Mutating an antibody Fv against a PaaX-like protein

The target is the transcriptional repressor PaaX-like central Cas2-like domain-containing protein from Candidatus Doudnabacteria.

Target sequence (residues cited without a prefix): MPKAAKWDGRWWAVLADIPVKDRVWADQFRVKVKTLGFYPLQRTVWFYPFDPRDEIDFVAEFYHVYRFVTVIRVDKLNENDRQTLQKYFRDQKII

Starting Fv (heavy chain H: and light chain L:, each numbered sequentially): VH: QVQLVQSGAEVKKPGASVKVSCKASGYTFTSYSITWVRQAPGQGLEWMGWINPYSGDTNYAQRLQGRVTMTTDTSTSTAYMELRSLRSDDTAVYYCARLSSYYDSDGALSLDPWGQGTLVTVSS VL: DIQMTQSPSSLSASVGDRVTITCRASQSIAWELNWYQQKPGKAPKLLISAADRLQSGVPSRFSGSGSGTDFTLTISSLQPDDFATYYCQQSFDSSLTFGQGTKLEIK

Computed backbone of the complex, before any changes:
């Protein structure tokens, strides 16, 4: 996973709404995203503090789910979610 | 109706190997991974690993790396767990269990149903 | 590795009591915590998935709560059928780690 020398205070989110008919691939994709160190803030939304686009594009293509996966940059979170994410990634020594 | 039925109890010597089978019925075998969990007498549950019967992918507990092999036979809907170089502390009941899909588990992979368990006794 | 610590290791209670069992993870596991019941000589049975989702056929006196590192299984009014050992299990990483178990004995 990418890591910048200094975190810029912004989050990246991976959104994946994969049809149930693709569940075998979807389950593998989700396991891999978690292995890459993302935090699941919601059931189908995973967060990381650095730009994950190249890694997520590769993983999504590898598991045949690329067309269902969107990566967005998050400018603002509510205070509870921000605190949850900051605590987790600081505890993991990623930020 | 979903059911996992395991092979019978085994008695082994240290240094031998054991292969336990787990036959699945009542669901599409290739749609769910099979997990193996063991329990030494009077002890808790210890995850051993899982196998995805669709892809053949495996994930083994680090403490068992090099000694365990998990396989499947999709034509018979059967999963196998082989543990090599047995030691006396491998004496346990060995369970197979179906690992849920993220669609079935609200994003927390759980084990349901479980096989009946297979007692493996390793003694000199 | 993610370690799961249950408290207490054993517990005695009377029929009708409210019983609480806790499970603590060594790092955040979000909501990815499951609870199992195991009776002597039997395979474990899934009770609750994803911290608070009661499984079909499980009595409504069982409930789960928590997120992050601290999780609780509650039995609101203990019944004789609830005598068992209870395990928590995380699925946050690629390994599936169980707590050491809590043995519930009914007085």
């Amino acid at each position: 996973m990418p890591k910048a020398a200094k975190w810029d205070g912004r989050w990246w989110a991976v959104l994946a709404d994969i049809p149930v008919k693709d569940r075998v691939w979807a389950d593998q994709f989700r396991v891999k995203v978690k292995t890459l160190g993302f935090y699941p803030l919601q059931r189908t939304v995973w967060f990381y503090p650095f730009d994950p686009r190249d890694e997520i594009d590769f993983v999504a293509e590898f598991y045949h789910v690329y067309r269902f996966v969107t990566v967005i940059r998050v400018d603002k979170l509510n205070e509870n979610d921000r605190q949850t994410l900051q605590k987790y990634f600081r505890d993991q020594k990623i930020i | 109706q979903v059911q996992l039925v395991q092979s019978g109890a085994e008695v082994k010597k240290p240094g031998a190997s054991v292969k336990v089978s787990c036959k699945a019925s009542g669901y599409t075998f290739t749609s769910y991974s099979i997990t193996w969990v063991r329990q030494a007498p009077g002890q808790g549950l210890e995850w051993m690993g899982w196998i995805n019967p669709y892809s053949g992918d495996t994930n083994y507990a680090q403490r068992l790396q090099g000694r365990v092999t998990m396989t499947t036979d999709t034509s018979t809907s059967t999963a196998y767990m082989e543990l090599r170089s047995l030691r006396s502390d491998d004496t346990a009941v060995y369970y197979c269990a179906r690992l849920s899909s993220y669609y079935d588990s609200d994003g927390a992979l759980s084990l349901d149903p479980w096989g009946q368990g297979t007692l493996v006794t390793v003694s000199s | 590795d993610i370690q799961m610590t249950q408290s207490p290791s054993s517990l005695s209670a009377s029929v009708g009591d409210r019983v609480t069992i806790t499970c603590r993870a060594s790092q955040s596991i979000a909501w990815e915590l499951n609870w199992y019941q195991q009776k002597p000589g039997k395979a474990p049975k899934l009770l609750i998935s994803a911290a608070d989702r009661l499984q079909s056929g499980v009595p409504s006196r069982f409930s789960g709560s928590g997120s992050g590192t601290d999780f609780t299984l509650t039995i609101s009014s203990l019944q004789p059928d609830d005598f068992a050992t209870y395990y928590c299990q995380q699925s946050f990483d690629s390994s599936l780690t169980f707590g050491q178990g809590t043995k519930l004995e009914i007085k």

All structures and binding effects here are computed, not measured, and may be mistaken.

1. The starting Fv is our reference, and the first mutant is H:Y54->L + H:D57->L + L:A30->I. In CDR-H2, H:Y54 rests against V24 and W25 and H:D57 grazes Q28, while L:A30 in CDR-L1 brushes Y39 and P40. The predicted effect on affinity is detrimental, so the reference stays. H:L54 keeps W25 but loses V24, and L:I30 settles against Y39, P40 and Y88. Hydrogen bonds to Y39 and R43 disappear elsewhere, perhaps outweighing the added packing.

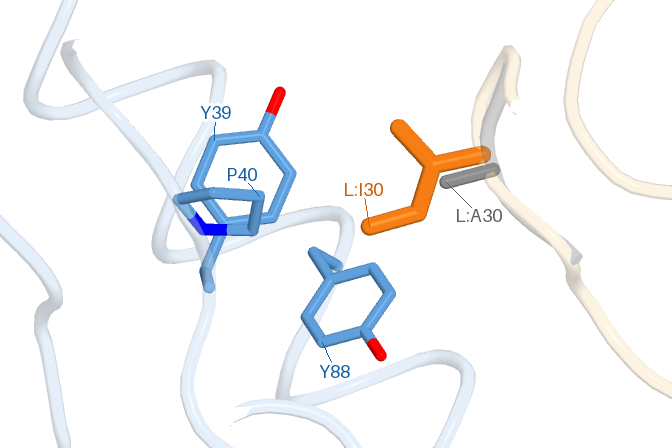
L:A30->I beside Y39, P40 and Y88, with the old binder laid onto the new pose (old side chain gray, new one orange, target residues blue). Throughout, dashed lines are the polar contacts of just the one model drawn; only those that persist from model to model count as bonds in the text.

2. In H:L109->M + L:S28->R + L:A30->S, the main contact at stake is the CDR-L1 hydrogen bond from L:S28 to Y39; H:L109 in CDR-H3 has no lasting target partner. The combination seems to diminish predicted affinity. All the new side chains merely skim the target, and H:Y102 trades its hydrogen bond to K34 for contacts with R43. Losing the Y39 and K34 bonds may be the cost.

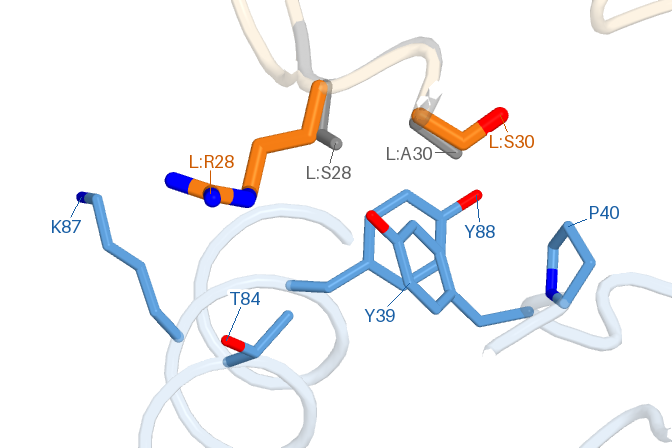
L:S28->R and L:A30->S near Y39, P40, T84, K87 and Y88.

3. Next is H:Y103->S + H:L109->G + L:W31->F. H:Y103 in CDR-H3 hydrogen-bonds to the I18 and P19 backbone and nestles among P19, V20, R23, A26 and R30; L:W31 in CDR-L1 covers P40 through R43. This mutant is computed to be strongly unfavorable for binding. Serine makes just a hydrogen bond to R30, and phenylalanine misses L41. Shrinking both aromatics probably sacrifices too much buried surface, and glycine may loosen the loop.

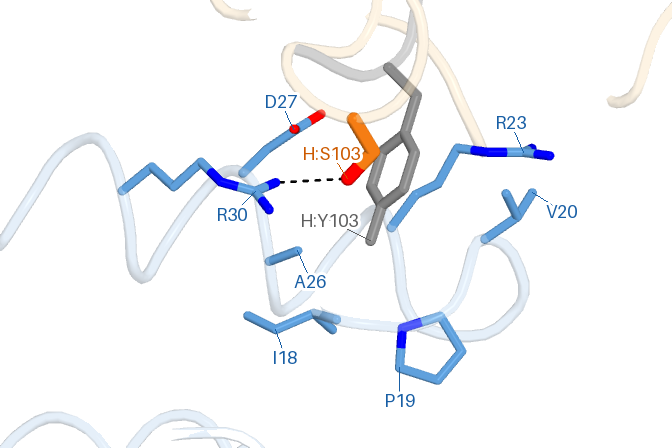
H:Y103->S with I18, P19, V20, R23, A26, D27 and R30.

4. L:W31->Y changes only the tryptophan lying across P40, L41, Q42 and R43. Binding drops, according to the model. Tyrosine retains P40 and R43 but loses the strand residues between them, which suggests that this stretch needs the breadth of an indole.

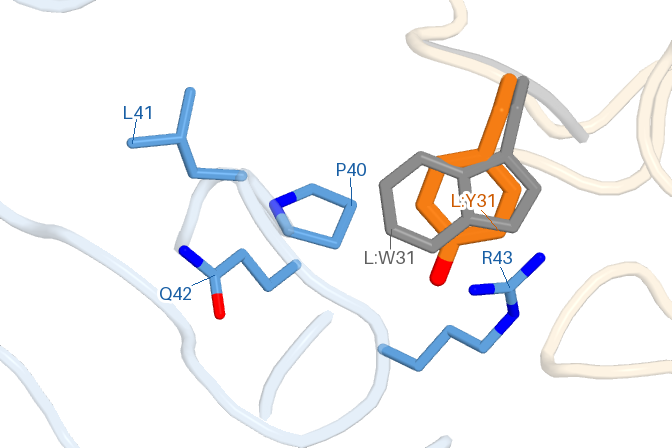
L:W31->Y against P40, L41, Q42 and R43.

5. H:Y54->W + H:D106->W + L:S91->M alters the ring on V24 and W25, plus residues whose backbones hydrogen-bond to R43 (H:D106, CDR-H3) and K34 (L:S91, CDR-L3). For predicted binding, the set is severely detrimental. The Fv cannot be placed reliably, so contacts offer no explanation. Every side chain grows, making crowding one possibility.

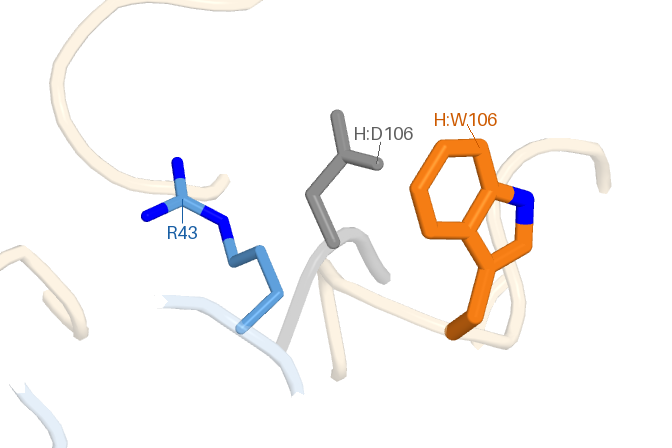
H:D106->W near R43, with the mutant laid onto the reference pose.

6. L:F92->N replaces a CDR-L3 residue whose ring sits against Y39, P40 and Y88 and whose backbone hydrogen-bonds to K34. The expected effect on affinity is highly detrimental. Asparagine only brushes K34 and P40, and the backbone bond is gone. A small amide apparently cannot replace a phenyl ring on this largely nonpolar patch.

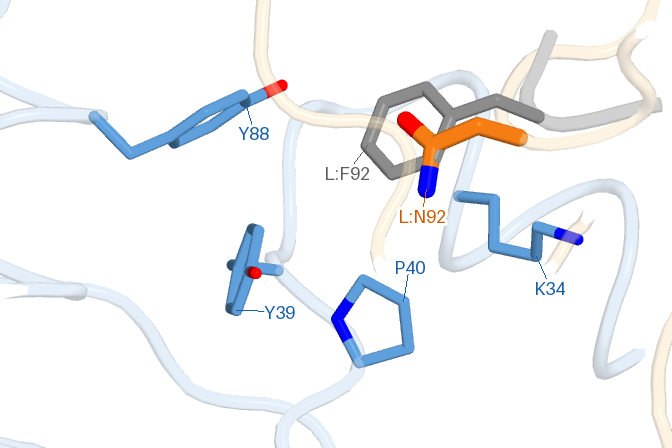
L:F92->N with K34, Y39, P40 and Y88.

7. H:D106->Y swaps the aspartate whose backbone bonds to R43. It seems to leave modelled affinity about intact, and the reference is kept. Tyrosine makes the same hydrogen bond, presumably because a main-chain interaction depends little on the side chain, provided it fits.

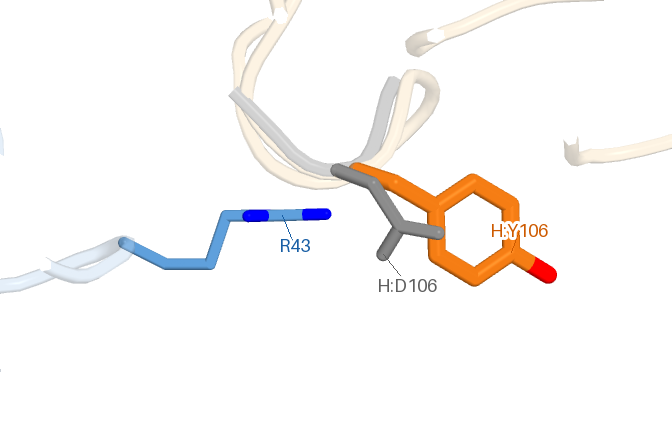
H:D106->Y beside R43.

8. H:Y103->W + L:R53->Q + L:F92->Y enlarges the rings facing the I18–V20 loop and the Y39 patch, and removes a CDR-L2 positive charge close to R43. The prediction is very unfavorable for binding. No trustworthy arrangement of the complex emerges. Either ring might be too large for its site, but the mutations cannot be judged separately.

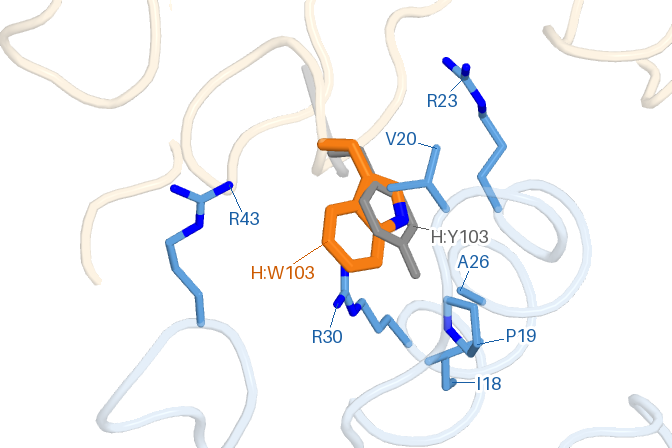
H:Y103->W with I18, P19, V20, R23, A26, R30 and R43.

9. H:Y103->H acts alone on the tyrosine between the I18–V20 loop and helix residues R23, A26 and R30. Binding holds roughly steady in the model, and the tyrosine is retained. Histidine still bonds to the I18 backbone and lies against P19, V20 and R23. A flat ring with a hydrogen-bond donor may supply most of what this site needs.

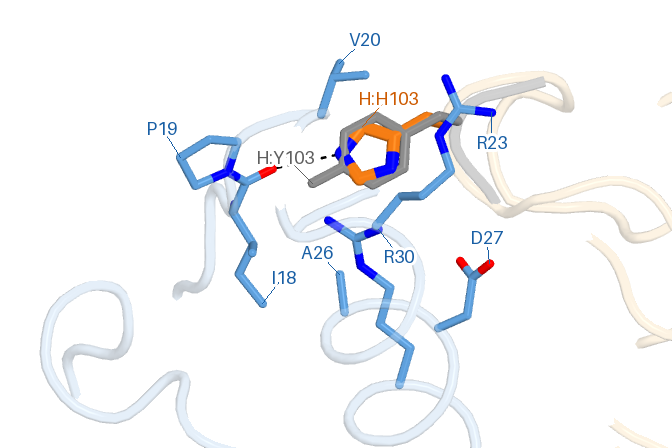
H:Y103->H among I18, P19, V20, R23, A26, D27 and R30.

10. H:G107->A adds a methyl group at a CDR-H3 position with no persistent target contact. For predicted binding it is essentially neutral, and it is not adopted. Alanine now leans on R43, and L:S28 on Y39, but these additions probably bury too little surface to matter.

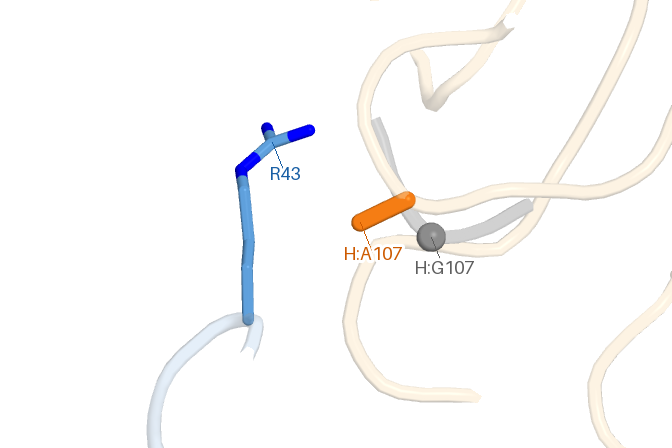
H:G107->A next to R43.

11. H:Y32->D replaces a CDR-H1 tyrosine that lightly touches R23. The computed effect on affinity is detrimental. The aspartate lands against D27 and the Fv shifts: H:Y54 leaves V24 for F62 and Y63, and H:Y102 lets go of D27. Repulsion between the carboxylates is a likely cause.

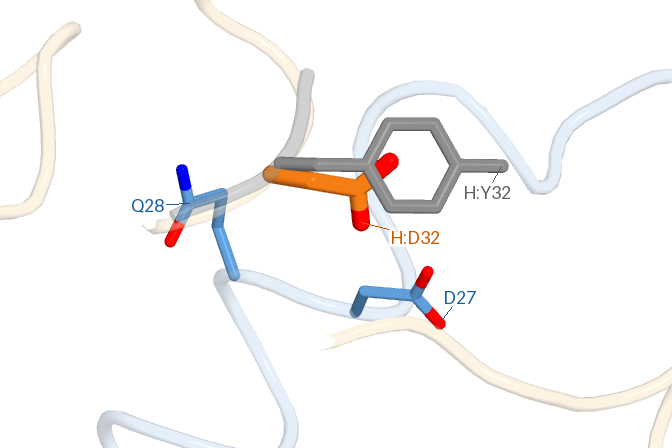
H:Y32->D near D27 and Q28, with the old binder laid onto the new pose.

12. H:Y103->S + L:W31->F + L:E32->M combines the aromatic substitutions of mutant 3 with a change to the CDR-L1 glutamate that forms a salt bridge with K34. It seems to diminish predicted affinity sharply. Serine contacts R23 and D27 instead of the I18–V20 loop, phenylalanine again misses L41, and methionine lies against K34 and P40 without pairing the charge. A new salt bridge from L:D52 to R43 apparently cannot compensate.

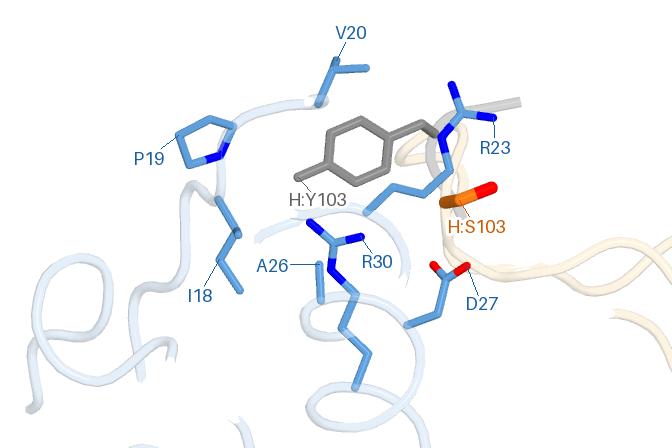
H:Y103->S shown with I18, P19, V20, R23, A26, D27 and R30.

13. H:S101->H + H:L109->F + L:E32->Q changes the CDR-H3 serine bonded to D27, the leucine that stays off the target, and the glutamate paired with K34. This mutant is modelled as deeply unfavorable for binding. Its placement is too uncertain to read contacts from. Extra bulk in CDR-H3 and the missing charge are both plausible causes.

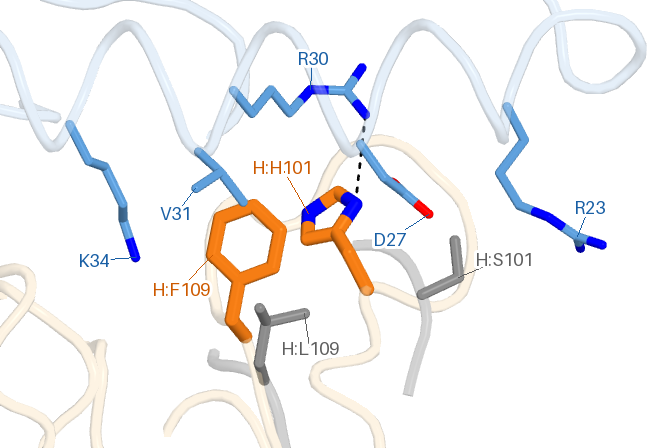
H:S101->H and H:L109->F with R23, D27, R30, V31 and K34.

14. H:G107->K + L:A30->Q + L:S94->K involves peripheral residues: the glycine has no regular partner, the alanine skims Y39 and P40, and L:S94 in CDR-L3 grazes T35. Binding falls steeply in the model. Glutamine gains hydrogen bonds to the P40 and L41 backbone and L:K94 meets T35, but H:K107 lies near R30 and against R43, and L:S28 loses its bond to Y39. A lysine among arginines is the obvious suspect, though it is not tested alone.

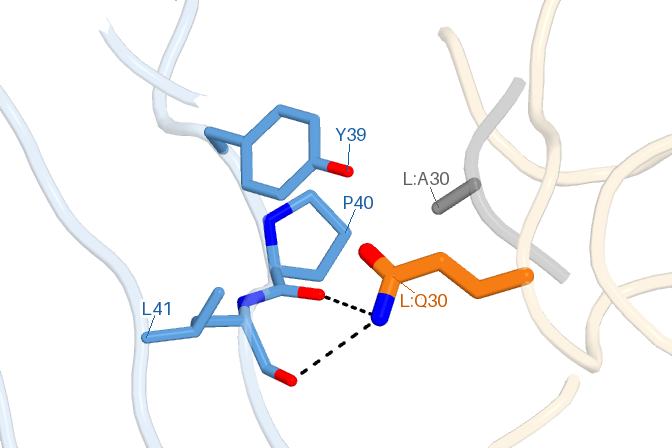
L:A30->Q beside Y39, P40 and L41.

15. H:S100->L alters a CDR-H3 serine with no sustained target contact. For predicted binding it is beneficial, and this mutant becomes the reference. Leucine also stays off the target, but H:Y103 gains a hydrogen bond to R30. The effect looks indirect, perhaps through better support of the loop.

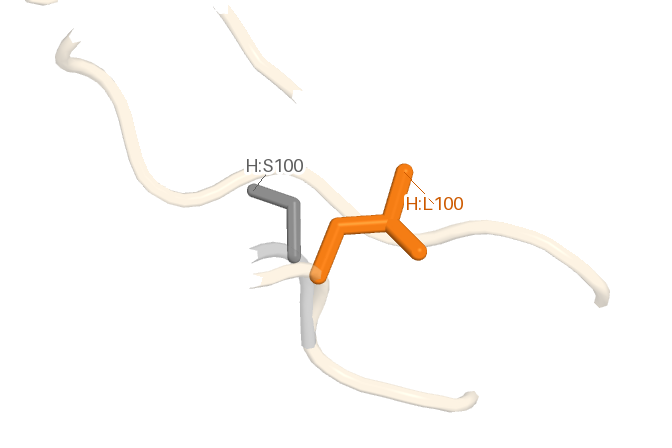
H:S100->L, with no target residue near enough to draw.

16. H:P53->T + H:L109->E + L:R53->K changes residues in CDR-H2, CDR-H3 and CDR-L2, none of which consistently contacts the target in the new reference. The predicted effect on affinity is beneficial, and the whole set is kept. H:E109 forms a salt bridge with K34, while H:T53 and L:K53 remain unengaged. Nearby, H:W50 meets V31, H:S101 replaces H:Y32 in bonding to R23, and L:F92 loses its backbone bond to K34. The new charge pair is the likeliest contributor, although no mutant isolates it.

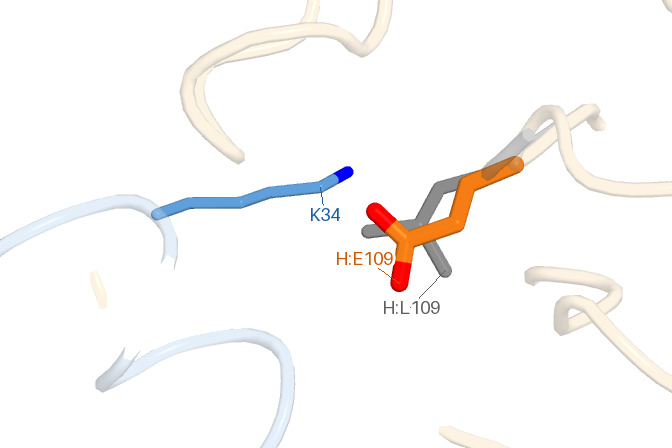
H:L109->E beside K34.

The best design is the starting Fv with H:P53->T + H:S100->L + H:L109->E + L:R53->K. It is predicted to bind better than the start, with a confidently modelled interface.

Final sequence: VH: QVQLVQSGAEVKKPGASVKVSCKASGYTFTSYSITWVRQAPGQGLEWMGWINTYSGDTNYAQRLQGRVTMTTDTSTSTAYMELRSLRSDDTAVYYCARLLSYYDSDGAESLDPWGQGTLVTVSS VL: DIQMTQSPSSLSASVGDRVTITCRASQSIAWELNWYQQKPGKAPKLLISAADKLQSGVPSRFSGSGSGTDFTLTISSLQPDDFATYYCQQSFDSSLTFGQGTKLEIK

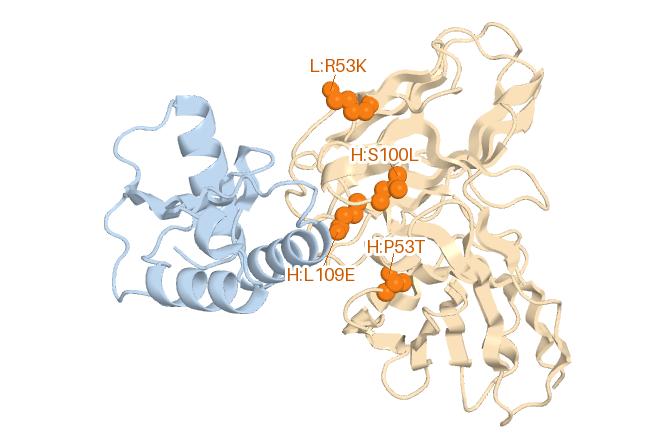
The whole final complex, with the target pale blue, the binder pale orange and side chains that differ from the start as orange spheres.

The predictions favor a binder that combines well-fitted aromatics with acids facing the target's basic residues. They prefer tryptophan at L:31 to span P40 through R43, and phenylalanine at L:92 for the patch of Y39, P40 and Y88. At H:103 they accept tyrosine or histidine, rings that can bond to the I18 backbone. H:Y54 covers V24 and W25, while the small polar H:S101 and L:S28 bond to D27 and Y39 respectively, though these positions are varied only in combinations.

In the final model, L:E32 and H:E109 both pair with K34, H:D104 with R23, and H:D106, which also tolerates tyrosine, with R43. Leucine is favored over serine at H:100, even without a direct contact.

The predictions argue against shrinking the light-chain aromatics or putting an acid at H:32, next to D27. Less certainly, they disfavor removing the charge at L:32, placing a lysine near R30 and R43, or enlarging several interface residues at once.